Editing a nanobody against a Bacillus PqqD family protein

A glycine in one of the target's helices offers no side chain of its own, leaving room beside a methionine and a phenylalanine. The target is a PqqD family protein from Bacillus, and the site also takes in an exposed strand edge and several acidic residues. The binder is a nanobody (VHH).

Target sequence: MNITYVKKDSVVFTEVDGEAVLLDTKAGTYFGLDEMGSFVWRQIENKLNADEIIELVKDNYEIDSSQLDIIKNDIGSFLSKLEEKSLVYQGDQK

Starting design: QVQLVESGGALVQPGGSLRLSCAASGFVSGISSIRWYRQAPGKEREWVAAIRLVYDVKTYEDSVKGRFTISRDDARNTVYLQMNSLKPEDTAVYYCAAHLERGFLAPIREEDYKHWGQGTQVTVSS

Numbering is sequential along each chain and follows no antibody scheme. Every structure and outcome here is computed, and none has been checked by experiment. Each mutant is made from the best design so far and compared with it.

The first mutant is F104N, in CDR3. The binder's F104 lies against target M36, G37, D74, I75 and F78, and its backbone hydrogen-bonds to that of D34. With F104N, the binder's predicted hold on the target loosens. The mutant cannot be placed reliably, so there are no new contacts to read. A small polar amide probably replaces the ring poorly in this largely nonpolar hollow. F104 stays.

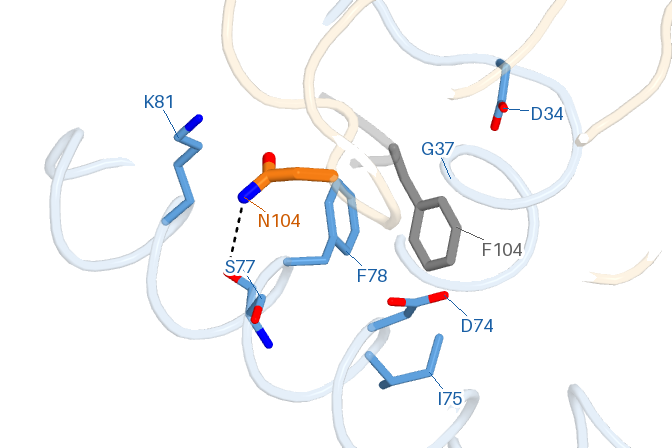
F104N near target D34, G37, D74, I75 and F78, with the old side chain gray, the new one orange and target residues blue. Throughout, dashed lines are the polar contacts of just the one model drawn; the text goes by what most predictions agree on, which may be fewer bonds.

Next is L105I, at a CDR3 leucine touching target F31, F78 and L82. Against the starting design, L105I is predicted to make a better binder, and it is carried forward. Isoleucine keeps only F31, while binder A106 gains target L33 and binder Y55 loses target M36. The contacts do not readily explain the gain.

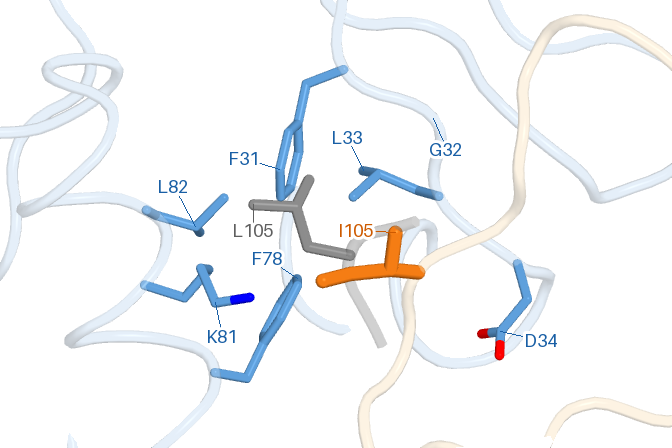
L105I with target F31, L33, F78 and L82.

I105F/A106I/I108V edits the CDR3 stretch along the target's strand. I105 touches target F31, A106 meets L33 and D34 and pairs its backbone with G32, and I108 covers Y30, F31 and G32. The computed outcome is a gain in binding, and all three edits are kept. F105 reaches target F31, L33, F78, K81, L82 and K85. I106 retains the backbone bond and adds target E19, while V108 trades G32 for V21. Binder R35, W47 and T59 lose interactions with target E35. Fuller packing along CDR3 plausibly outweighs that loss, though this mutant cannot divide the credit.

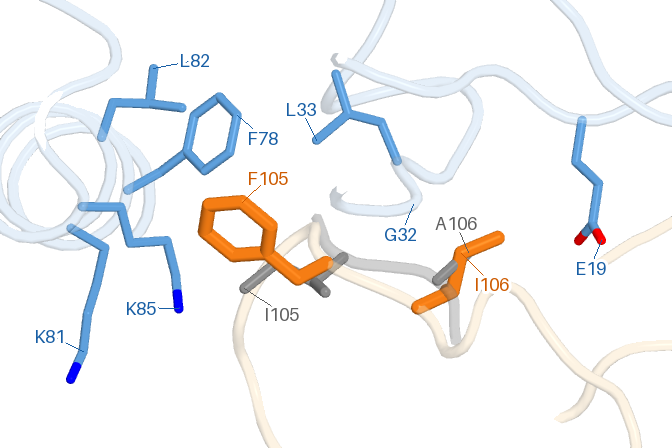
I105F and A106I with target E19, G32, L33, F78, K81, L82 and K85.

Y55P/F105Y/Y113K spans two loops. In CDR2, Y55 rests on target M36, I63, I70 and I71 and hydrogen-bonds to D74. In CDR3, F105 occupies the patch around target F31 and F78, and Y113 grazes E19. Introducing these edits lowers the predicted affinity, and they are dropped. P55 touches target I63, Q67 and I71 without the hydrogen bond, Y105 loses L33, L82 and K85, and K113 has no lasting partner. Removing the CDR2 ring or adding a hydroxyl to a nonpolar patch could each be costly.

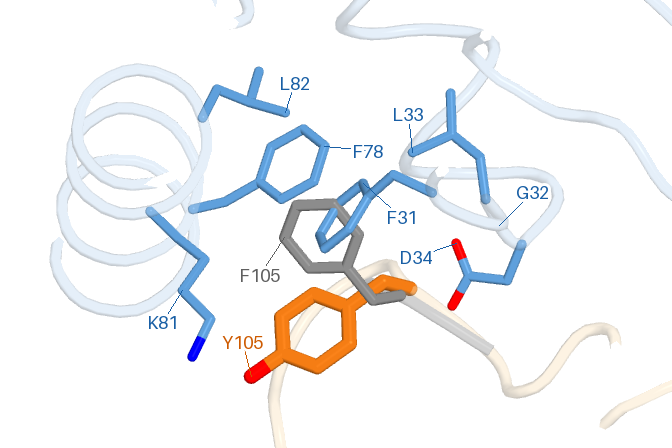
F105Y with target F31, L33, F78, K81 and L82.

F104M/I106A/V108I replaces the ring over target G37 and restores two starting residues, where I106 touches target E19 and G32 through D34, and V108 touches V21, Y30 and F31. Swapping these in is expected to leave a weaker binder, so none is kept. M104 meets the same residues as phenylalanine, A106 loses target E19 but retains its backbone bond, and I108 adds G32. A more flexible chain at 104 or less bulk at 106 may be responsible.

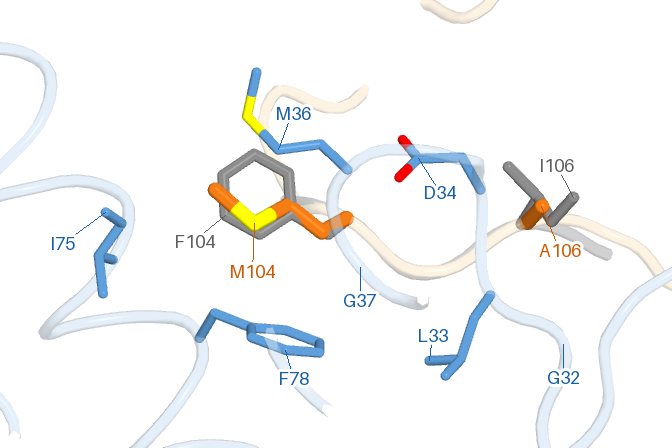
F104M and I106A with target G32, L33, D34, M36, G37 and F78.

In Y55L/V57I/R102V, the edits fall on Y55, which hydrogen-bonds to target D74, on V57, which contacts M36, Y61 and I63, and on R102 of CDR3, which forms a salt bridge with D74. With these edits, the modelled hold loosens sharply, and the mutant is set aside. No trustworthy arrangement of the complex emerges. Removing both polar partners of D74 is a plausible cause, but the edits are not separated here.

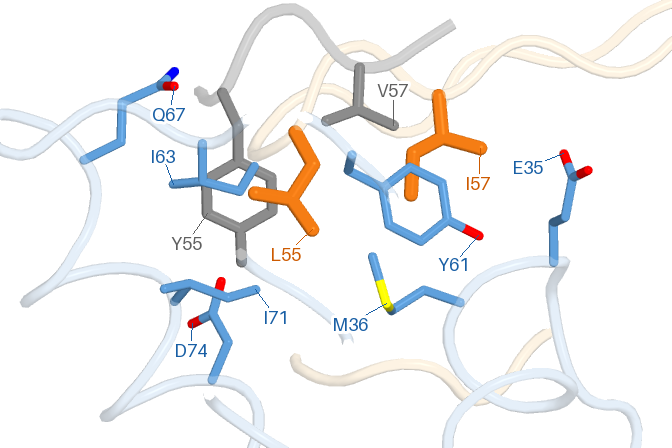
Y55L and V57I with target M36, Y61, I63, I71 and D74.

F104T puts a short, branched alcohol in place of the ring lying on target M36, G37, I75 and F78. Against the best design so far, it is predicted to make a far poorer binder and is discarded. T104 makes no persistent contact, and the binder sits differently, with F105 leaving target F31 for M36, G37 and D74. The neighboring ring seems to move into the vacancy, suggesting that this hollow favors an aromatic group.

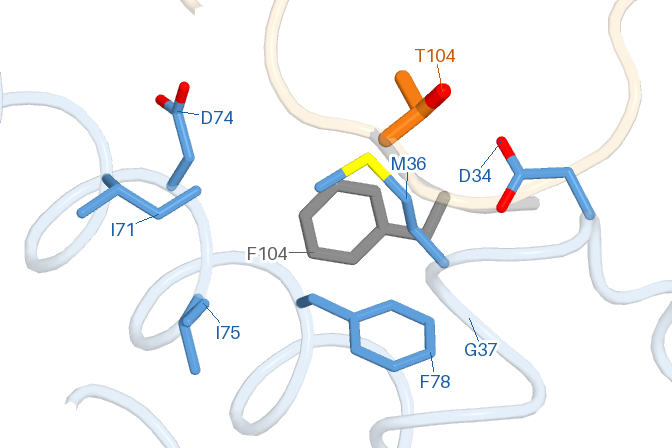
F104T with target M36, G37, D74, I75 and F78.

R35D/R52K/R109Y replaces an arginine in each CDR. R35 forms a salt bridge with target E19, R52 forms one with D34 and leans on M36, and R109 brushes Y30. The predicted outcome is a loss of binding, and the set is not adopted. D35 has no stable target contact, whereas K52 and Y109 keep their predecessors' partners. Turning a positive charge negative beside an acidic surface is the likeliest cost, although it is not tested alone.

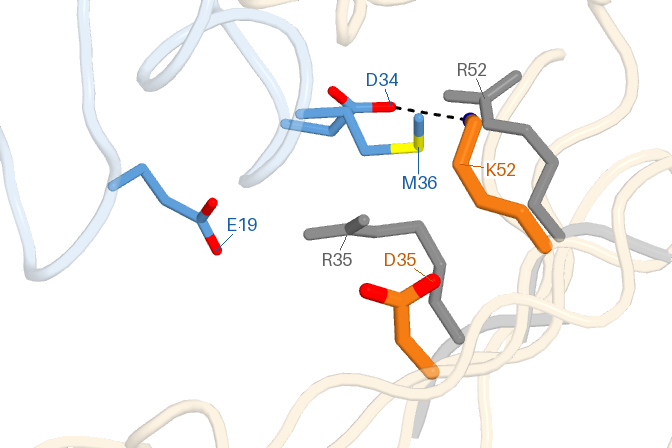
R52K and R35D with target E19, D34 and M36.

V57A trims a CDR2 valine seated among target M36, Y61 and I63. Introducing it lowers the computed affinity, so valine remains. Alanine reaches only Y61. Binder R35 also loses its salt bridge to target E19, and binder T59 its contact with E35. A lone methyl group is probably too small for this nonpolar patch.

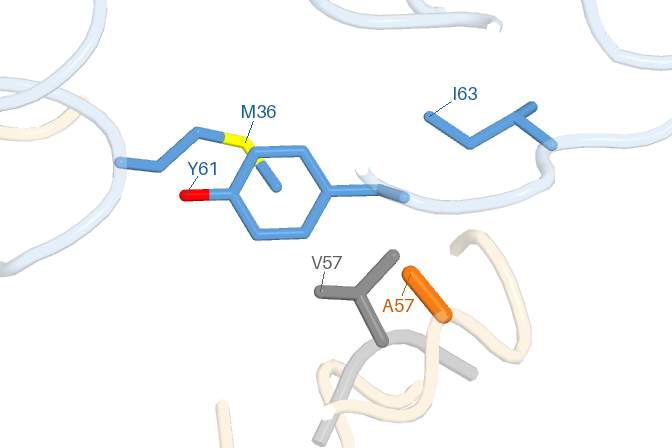
V57A with target M36, Y61 and I63.

F104L places an aliphatic side chain where the ring meets target M36, G37, D74, I75 and F78. The swap is expected to leave a weaker binder and is not retained. Leucine keeps the backbone bond to target D34 and still touches M36, G37 and F78, but misses D74 and I75. Hydrophobicity alone appears insufficient, and the ring's reach and flat shape probably matter.

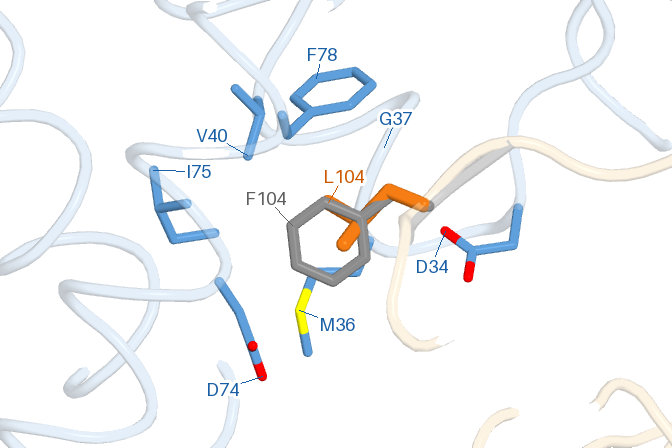
F104L with target D34, M36, G37, D74, I75 and F78.

R52K now comes alone, at the CDR2 arginine that pairs with target D34 and touches M36. With R52K, the predicted hold tightens, and this becomes the best design so far. Lysine keeps both interactions, while binder W47 gains target E35 and binder Y55 loses I63. These small changes give no clear reason for the gain. The result does point to R35D, R109Y or both as the trouble in the earlier combination.

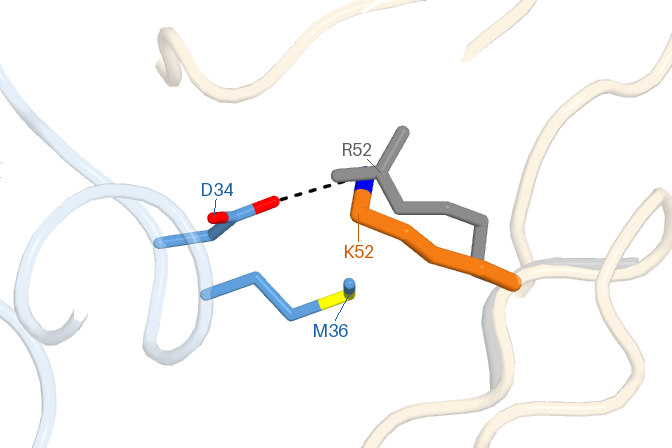
R52K with target D34 and M36.

K52Y/V54K/T59W reworks CDR2, where K52 bridges to target D34, V54 touches I70, and T59 meets E35 and Y61. Against the best design so far, it is predicted to make a much poorer binder and is dropped. Y52 keeps target M36 but loses the salt bridge, K54 trades I70 for a salt bridge with D74, and W59 adds a hydrogen bond to Y61. Framework W47 loses target E19 and E35. The new polar bonds apparently fail to repay what is lost, though no single edit can be blamed.

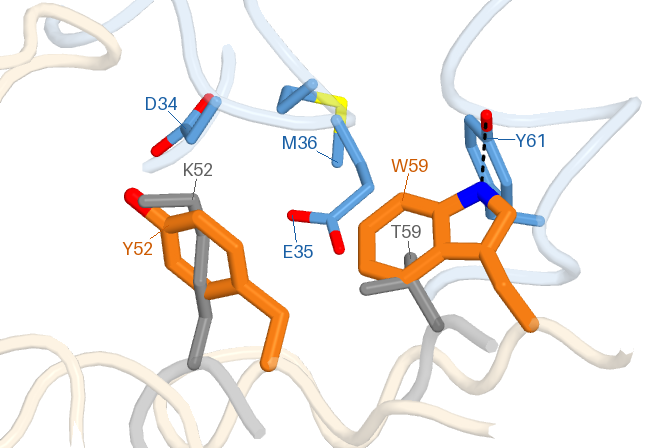
T59W and K52Y with target D34, E35, M36 and Y61.

V57I adds one carbon to the valine beside target M36, Y61 and I63. The modelled outcome is a loss of binding, and V57 stays. Isoleucine touches the same residues, so the contacts do not explain the loss. Taken with V57A, it suggests a space that suits the size of valine.

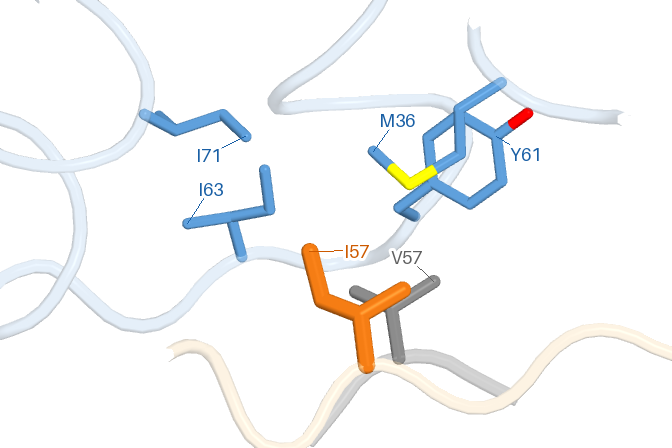
V57I with target M36, Y61, I63 and I71.

F104N returns on the current design, where the ring still covers the hollow at target G37 and now has F105 next to it. Introducing it greatly lowers the predicted affinity, and it is rejected. N104 only skims target D74. The binder repositions so that F105 touches target M36 and takes over the backbone bond to D34. As with threonine, the loop seems to slip when a small polar residue replaces this ring.

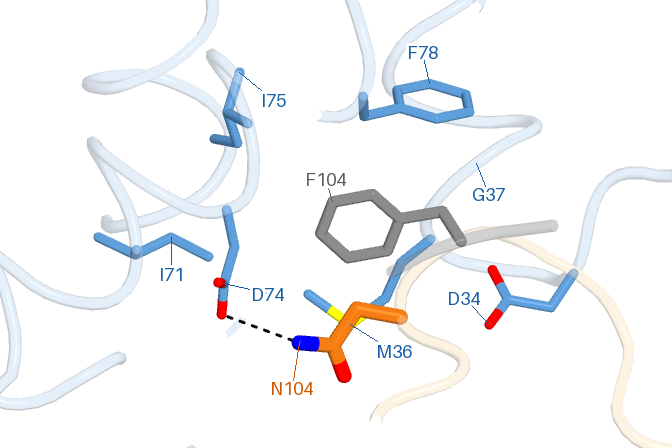
F104N with target D34, M36, G37, D74, I75 and F78.

V54N/Y55K/F105N changes V54 on target I70, Y55 on M36, I70, I71 and D74, and F105 between the F31 strand and the F78 helix. Swapping in these residues is expected to leave a far weaker binder, and none goes forward. The binder's placement is too uncertain to assign contacts. Polar side chains probably suit both nonpolar patches poorly, but their separate costs are unknown.

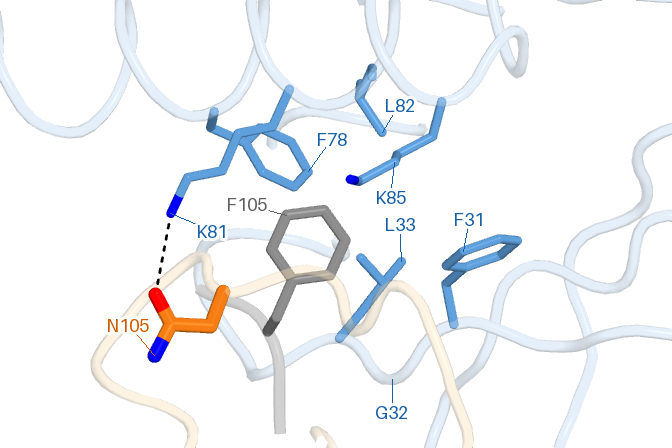
F105N with target F31, L33, F78, K81, L82 and K85.

F105L restores the starting leucine where the ring touches target F31, L33, F78, K81, L82 and K85. With F105L, the computed hold loosens greatly, so F105 stays. Leucine loses L33, L82 and K85, and binder W47 and T59 also lose contacts. This single edit isolates the value of phenylalanine here, which probably comes from spanning the strand and the helix more fully.

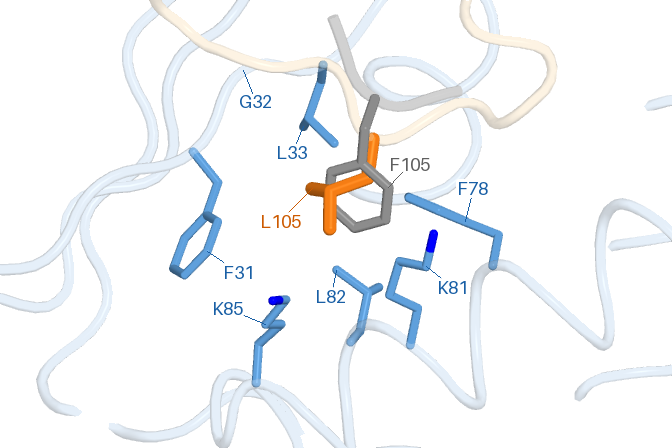
F105L with target F31, L33, F78, K81, L82 and K85.

H99L changes a CDR3 histidine that has no consistent contact with the target. Against the best design so far, it is predicted to make a better binder and is kept. Leucine has no regular target partner either. Elsewhere, binder T59 gains a hydrogen bond to target E35, and target I63 touches binder Y55 instead of V57. Near target D17, binder E44 replaces E61 as the neighboring negative charge, and W47 loses contact. An indirect effect on loop shape is possible, but the contacts do not settle it.

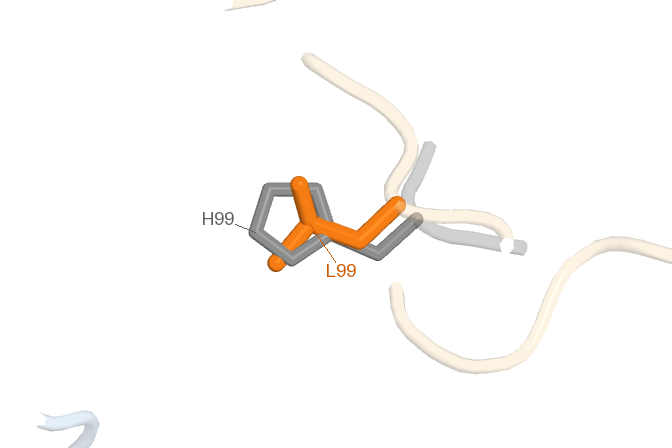
H99L, with no target residue near enough to be drawn.

Y55F/G103E/I106M edits the tyrosine bonded to target D74, a CDR3 glycine just within reach of D34, and the isoleucine touching E19 and G32 through D34. The predicted outcome is a large loss of binding, and the edits are dropped. F55 still lies among the target's isoleucines but loses M36 and the hydrogen bond. E103 forms a salt bridge with target K81, and M106 keeps its backbone bond but loses E19. The missing hydroxyl, reduced backbone freedom at 103 and altered packing at 106 could all contribute.

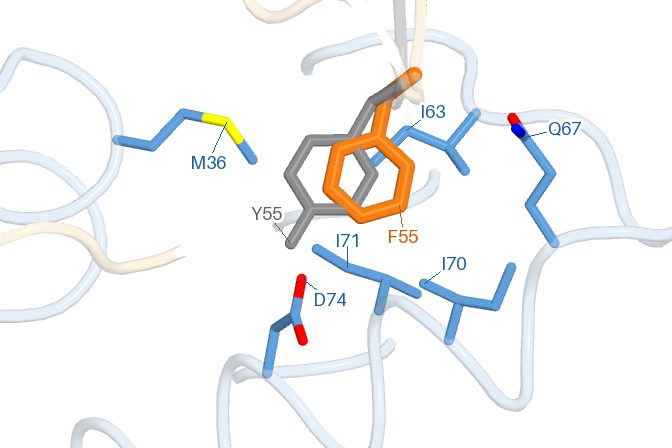
Y55F with target M36, I63, Q67, I70, I71 and D74.

The best design overall carries R52K/H99L/L105F/A106I/I108V. It is predicted to bind far better than the starting design, and its interface is modelled with confidence.

Final design: QVQLVESGGALVQPGGSLRLSCAASGFVSGISSIRWYRQAPGKEREWVAAIKLVYDVKTYEDSVKGRFTISRDDARNTVYLQMNSLKPEDTAVYYCAALLERGFFIPVREEDYKHWGQGTQVTVSS

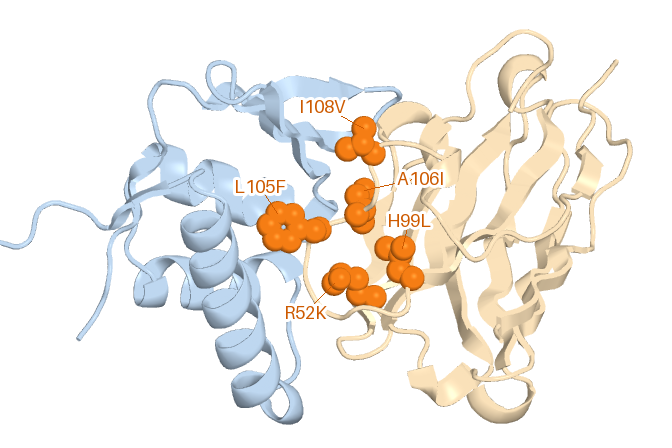
The final complex, with the target pale blue, the binder pale orange and side chains that differ from the start as orange spheres.

For this target, the predictions favor two adjacent phenylalanines in CDR3, and single edits support each. Binder F104 fills the hollow formed by target M36, G37, I75 and F78, and F105 spans from F31 and L33 to L82 and K85. Backbone bonds from binder 104 to target D34 and from binder 106 to target G32 align the loop. Branched nonpolar I106 and V108 cover the strand, although neither is tested alone. Leucine is preferred to histidine at binder 99 for reasons that remain unclear.

In CDR2, the predictions favor valine at 57 over alanine or isoleucine, and lysine over arginine at 52, facing target D34. Combined edits suggest, less firmly, keeping tyrosine at 55 for its ring and its bond to target D74, with positive charges at binder 35 and 102 facing the target's acids. They disfavor small polar residues or leucine at 104, leucine at 105, and sets of edits that remove the existing partners of target E19, D34 or D74, even when a new salt bridge forms.